# Design review: a nanobody against Betabaculovirus ORF006

The target was ORF006 from Betabaculovirus.

Target sequence: MSTIAEPSVALDCHEQEIWTRICEMFTYLSRVDDMDEEQWRMIKVLSDGFIALMETSNKSQVLNVLYDLLYKYVERSQNYNDII

Starting nanobody, numbered sequentially along the chain: QVQLVESGGGLVQAGGSLRLSCAVSGRTSSRYDVGWFRQAPGKEREFVAGIDWSDGDTYVADSAKGRFTISRDNAKNSVYLQMDSLKPEDTALYYCAAGNVNVRLWQYLPGVVGYWGQGTQVTVSS

All structures and binding effects described here were computed rather than measured.

## 1. G111I

G111I was flagged as probably indistinguishable from the starting design in predicted binding. In CDR3, Gly111 had only grazed target Thr27, Ser30 and Arg31. Isoleucine rested against Thr27, but binder Asn100 lost its contacts with target Leu29, Ser30 and Trp40, which may have cancelled the gain. The replacement was dropped.

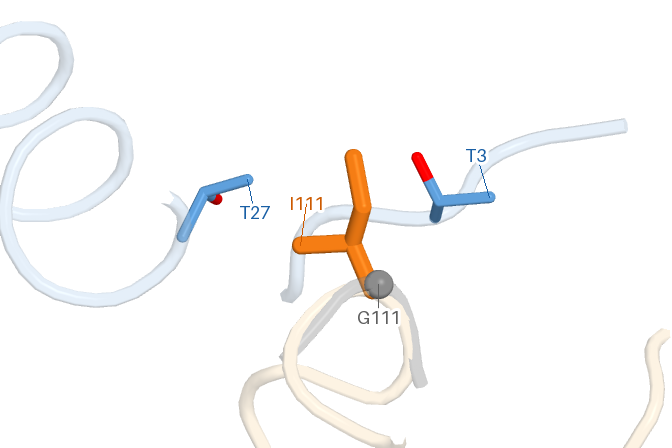
G111I beside target Thr3 and Thr27, with the old side chain gray, the new one orange and target residues blue. Each close-up shows one of several predicted models, with close polar atoms joined by dashes; a bond that most other predictions lack is treated as absent in the text.

## 2. G114D

The G114D mutant looked like a worse binder than the starting design in the predictions, and was discarded. CDR3 Gly114 had lightly touched target Ser30, whereas the mutant could not be placed reliably. Repulsion from nearby target Asp33 was a possible cause.

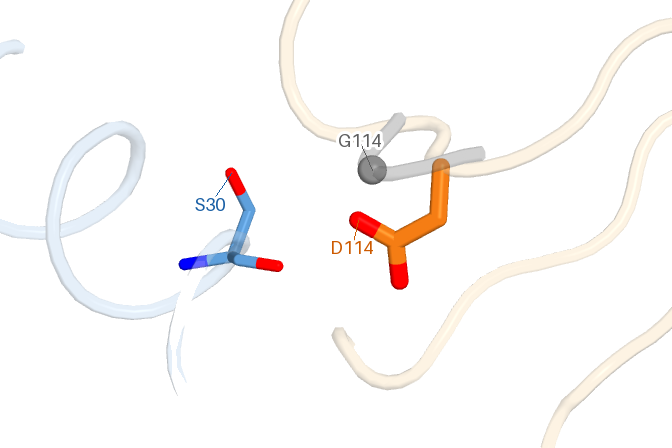
G114D with target Ser30.

## 3. G114R

The predicted verdict on G114R was an improved binder. Where glycine had offered almost nothing, arginine lay against target Arg31, hydrogen-bonded to its backbone and formed a salt bridge with target Asp33. Binder Asp55 also gained a salt bridge to target Lys44, although a few CDR3 contacts disappeared. A long hydrogen-bond donor seemed to suit the backbone and carboxylate of this target loop, and the mutant became the best design so far.

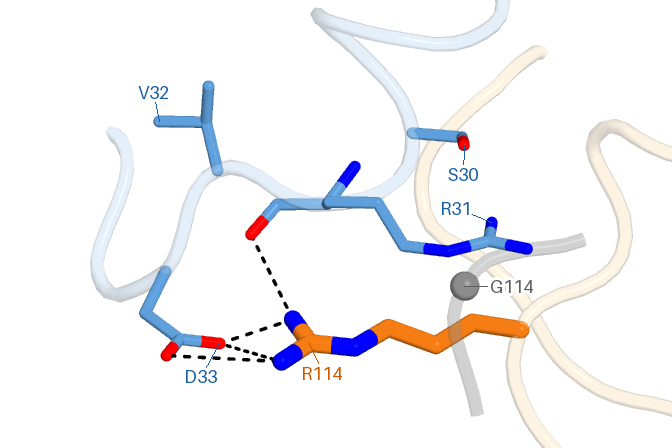
G114R with target Ser30, Arg31, Val32 and Asp33.

## 4. S54L

S54L was flagged as probably matching the best design so far in predicted affinity. CDR2 Ser54 had contacted target Trp40, while leucine reached target Glu37 and Arg41 instead. Neither this exchange nor a new salt bridge from binder Asp57 to target Lys44 brought a net benefit, so serine stayed.

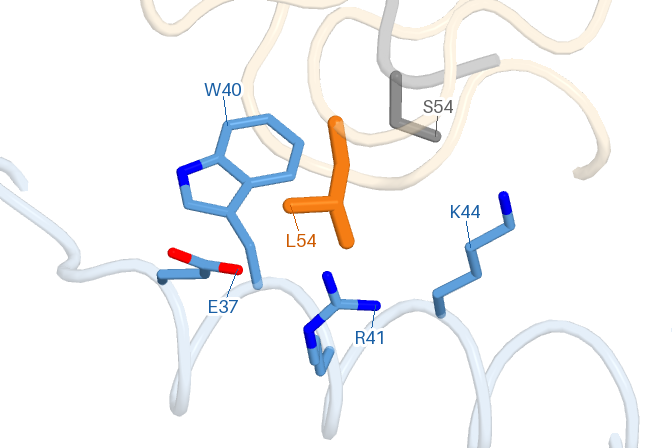
S54L with target Glu37, Trp40, Arg41 and Lys44.

## 5. L105I

As modelled, L105I looked neither better nor worse than the best design so far. CDR3 Leu105 sat on a largely hydrophobic helical surface formed by target Phe26, Ser47, Phe50 and Ile51. Isoleucine kept all of these except Ile51, suggesting some tolerance for a differently branched side chain. Leucine was retained.

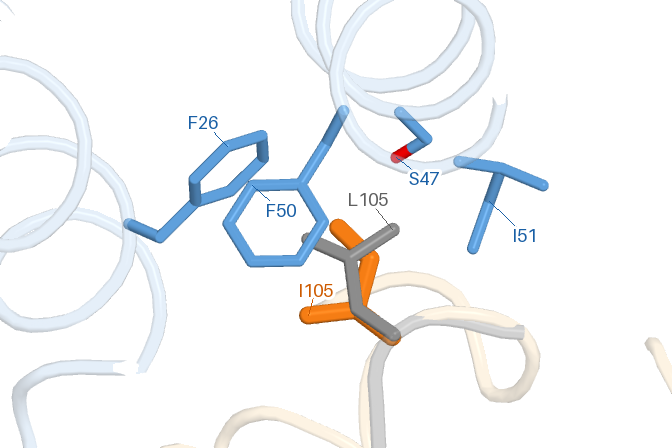
L105I with target Phe26, Ser47, Phe50 and Ile51.

## 6. V101F, R104D and V112A

For V101F, R104D and V112A together, the predicted verdict was a greatly improved binder. Binder Val101 had contacted only target Ser30, while phenylalanine also reached the hydrophobic Phe26, Leu29 and Ile43. At binder position 112, alanine exchanged valine's contact with target Phe26 for a backbone hydrogen bond to Ser30. Binder Asn100 and Asn102 gained hydrogen bonds too.

R104D kept a contact with target Ile51 but turned a salt bridge with target Asp48 into a close pairing of like charges. Better hydrophobic filling may have outweighed that cost, though none of these CDR3 replacements was tested alone. All three were carried forward.

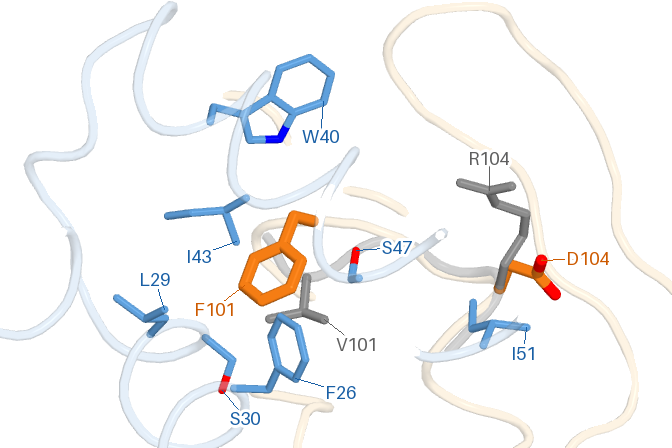
V101F and R104D with target Phe26, Leu29, Ser30, Trp40, Ile43, Ser47 and Ile51.

## 7. R114L

R114L was flagged as probably far looser than the best design so far in predicted binding. Binder Arg114 had lain against target Arg31 and paired with target Asp33, and with leucine no dependable binding arrangement emerged. A nonpolar side chain presumably left that carboxylate without a partner. Arginine stayed.

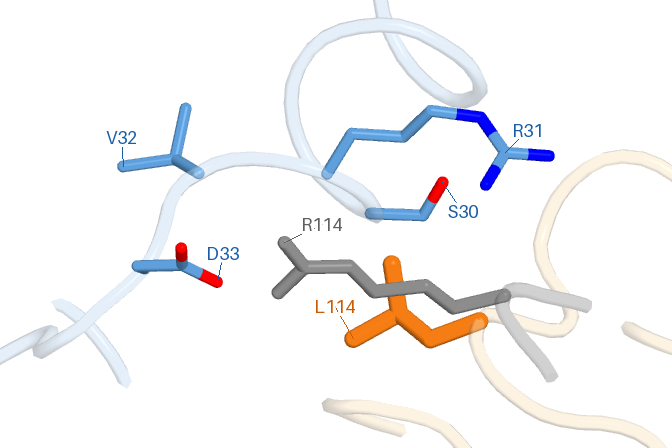
R114L with target Ser30, Arg31, Val32 and Asp33.

## 8. R114Q

The R114Q mutant looked level with the best design so far in computed binding, and was not adopted. Glutamine preserved the contact with target Arg31 and replaced the salt bridge to target Asp33 with a hydrogen bond. Taken with glycine, aspartate and leucine, this suggested that donating a hydrogen bond to Asp33 mattered more than carrying a positive charge.

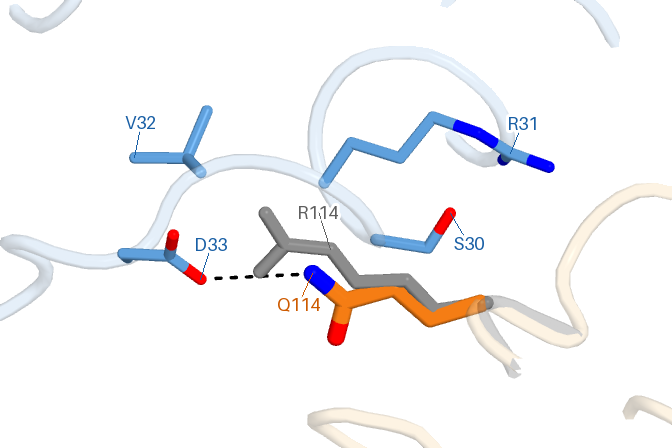
R114Q with target Ser30, Arg31, Val32 and Asp33.

## 9. R31N, P110V and G111D

For R31N, P110V and G111D, the predicted verdict was a severely impaired binder. The binder's Arg31, in CDR1, had contacted target Glu37 and Trp40. In CDR3, Pro110 had rested on target Met1 and Ser2, and the Gly111 backbone had hydrogen-bonded to target Ser2 and Arg31. The mutant had no trustworthy placement, and the damage could not be assigned to any one replacement. All were dropped.

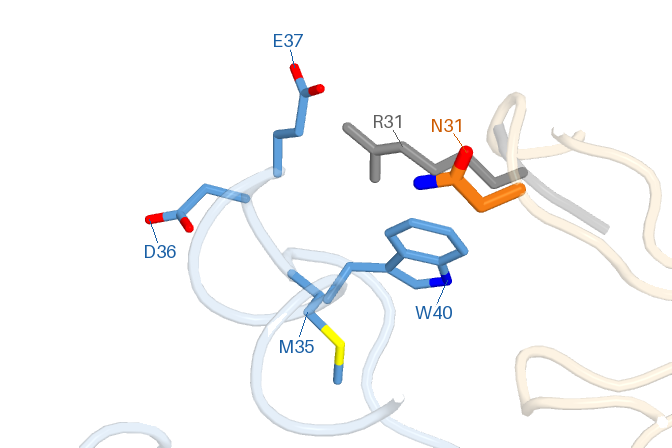
R31N, with the mutant laid onto the earlier design's pose, beside target Met35, Asp36, Glu37 and Trp40.

## 10. N102F

N102F was flagged as probably looser than the best design so far in modelled binding. CDR3 Asn102 had hydrogen-bonded to target Ser47 and Asp48. Phenylalanine gave up those bonds and lay against target Phe26, Leu29, Ser30, Ile43 and Ser47, largely the patch that binder Phe101 already covered. Two hydrogen bonds to target Ser30 also vanished. These polar losses apparently outweighed the added packing and a new salt bridge from binder Asp104 to target Lys44. Asparagine was kept.

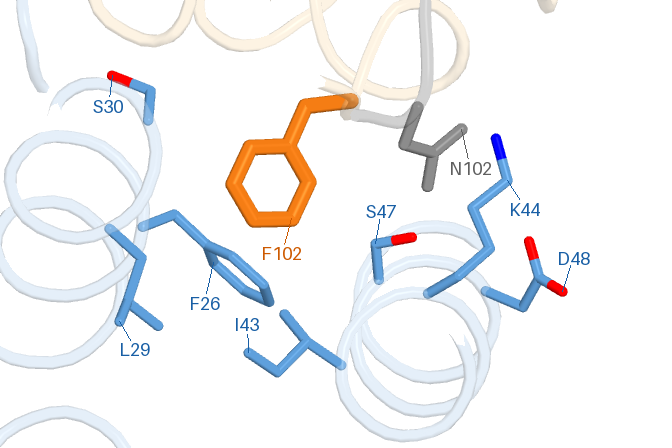
N102F with target Phe26, Leu29, Ser30, Ile43, Lys44, Ser47 and Asp48.

## 11. P110Y

In the predictions, P110Y looked like a much worse binder than the best design so far, and was rejected. Binder Pro110 had nestled against target Met1 and Ser2, and the tyrosine mutant found no convincing fit. Proline's rigid ring may have shaped CDR3 to meet the target's N-terminus, or tyrosine may simply have been too bulky.

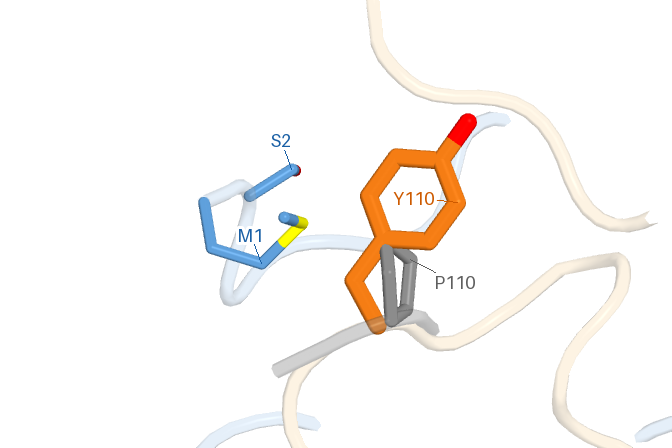
P110Y, with the mutant laid onto the earlier design's pose, beside target Met1 and Ser2.

## 12. D52F

The computed verdict on D52F was an impaired binder. CDR2 Asp52 had formed a salt bridge with target Lys44, which phenylalanine only brushed. The binder's own Asp33 picked up a salt bridge to that lysine, but this seemingly did not make up for placing a nonpolar ring beside a charge. Aspartate stayed.

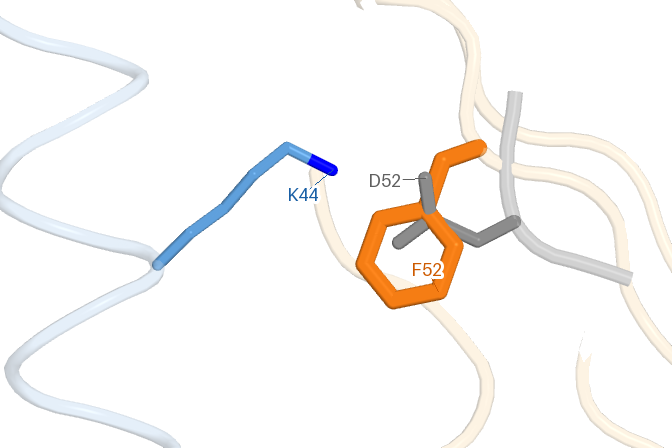
D52F with target Lys44.

## 13. G111A

G111A was flagged as probably tighter than the best design so far in predicted binding, and was carried forward. Alanine kept glycine's backbone hydrogen bonds to target Ser2 and Arg31 and added a contact with target Thr3. Target Trp40 now met binder Asn100 and Phe101 in place of binder Trp53 and Ser54. A methyl group seemed enough to add packing without disturbing the backbone. The larger isoleucine had brought no gain, although it was tried in the starting design.

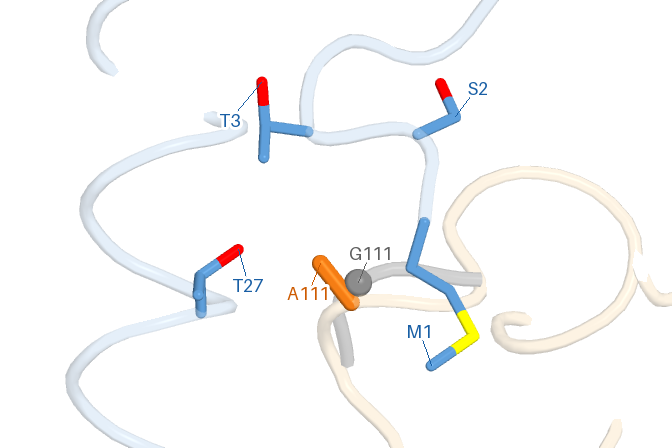
G111A with target Met1, Ser2, Thr3 and Thr27.

## 14. N100M

As modelled, N100M looked far worse than the best design so far. CDR3 Asn100 had sat against target Trp40, whereas methionine only skimmed target Leu29, Ser30, Val32 and Trp40. A short polar side chain may have fitted better, but the contact changes did not fully explain so large a drop. The replacement was discarded.

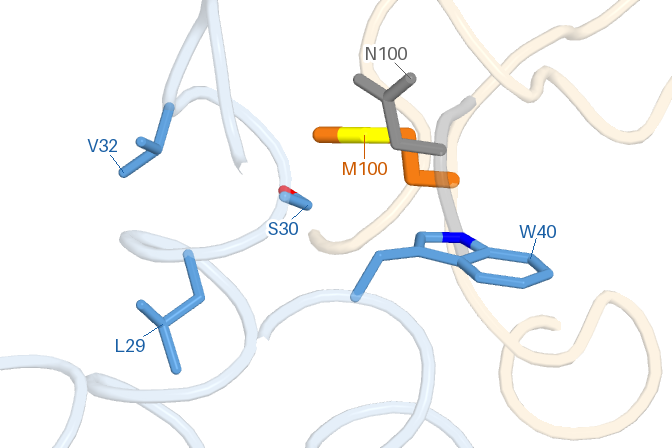
N100M with target Leu29, Ser30, Val32 and Trp40.

## 15. F101D

The predicted verdict on F101D was a severely impaired binder. Binder Phe101 had spanned target Phe26, Leu29, Ser30, Trp40, Ile43 and Ser47. Aspartate lost all of these and scarcely reached target Lys44, while neighbouring binder Asn102 lost its hold on Lys44 and Ser47. This mostly hydrophobic pocket probably needed a large nonpolar group and offered little to a carboxylate. Phenylalanine stayed.

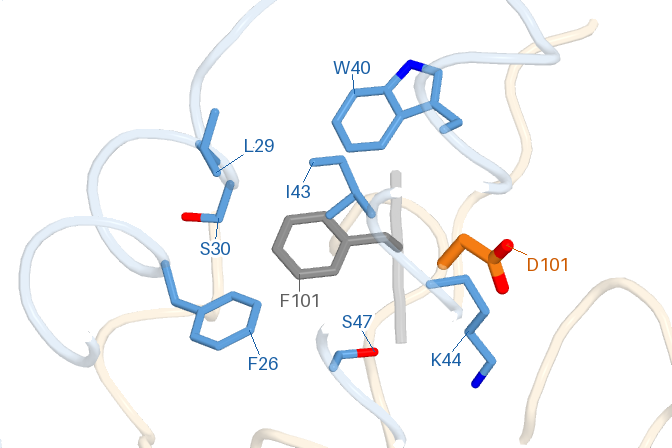
F101D with target Phe26, Leu29, Ser30, Trp40, Ile43, Lys44 and Ser47.

## 16. D52T, N102D and P110G

The combination of D52T, N102D and P110G was flagged as probably far looser than the best design so far in computed binding. Binder Asp52 by now only grazed target Lys44, but Asn102 hydrogen-bonded to target Ser47 and Asp48, and Pro110 contacted target Met1 and Ser2. No reliable complex emerged. An acid facing Asp48 and a more flexible CDR3 were both plausible causes, but could not be separated. None of the replacements was kept.

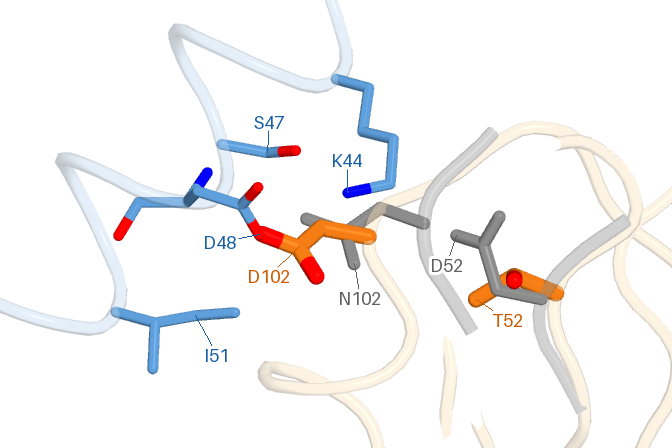
N102D and D52T, with the mutant laid onto the earlier design's pose, beside target Lys44, Ser47, Asp48 and Ile51.

## 17. L109I

The L109I mutant looked much weaker than the best design so far in the predictions, and was dropped. CDR3 Leu109 had contacted target Thr3, Ile4 and Cys23. Isoleucine met Cys23 and Phe26 instead, and binder Pro110 lost target Met1 and Ser2. Branching closer to the backbone apparently disrupted the fit to the target's N-terminus.

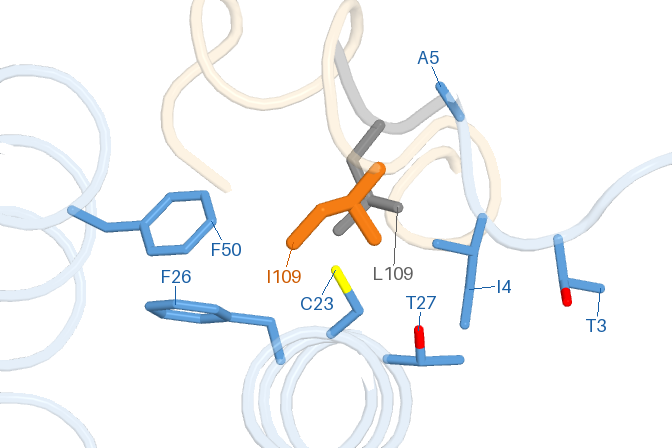
L109I with target Thr3, Ile4, Ala5, Cys23, Phe26, Thr27 and Phe50.

## The final design and what the target favored

The overall best was mutant 13, carrying V101F, R104D, G111A, V112A and G114R. It was predicted to bind far better than the start, with a confidently modelled interface.

Final sequence: QVQLVESGGGLVQAGGSLRLSCAVSGRTSSRYDVGWFRQAPGKEREFVAGIDWSDGDTYVADSAKGRFTISRDNAKNSVYLQMDSLKPEDTALYYCAAGNFNVDLWQYLPAAVRYWGQGTQVTVSS

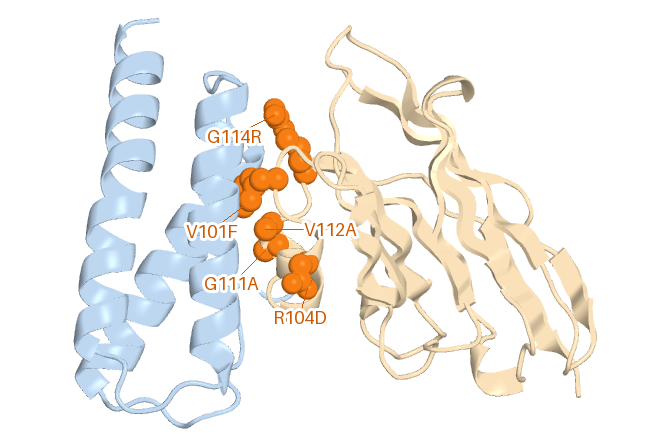
The whole final complex, with the target pale blue, the binder pale orange and side chains that differ from the start as orange spheres.

The predictions favored an interface carried by CDR3. Against the target's helices, they preferred a large hydrophobic residue at binder position 101, flanked by Asn100 on target Trp40 and by Asn102 bonding to target Ser47 and Asp48. Binder Leu105 and Tyr108 covered the hydrophobic surface around target Phe50, Ile51 and Met54. At the target's N-terminus, the preferred binder residues were Leu109, Pro110 and a small Ala111. Binder position 114 called for a long hydrogen-bond donor, arginine or glutamine, facing target Asp33.

The predictions disfavored aspartate at binder positions 101 and 114, leucine at 114, methionine at 100, and aromatic rings at 52, 102 and 110. Isoleucine was tolerated at 105 but costly at 109. Binder Asp104 was never tested alone and remained close to target Asp48, so its place in the final design was no evidence that the target favored an acid there.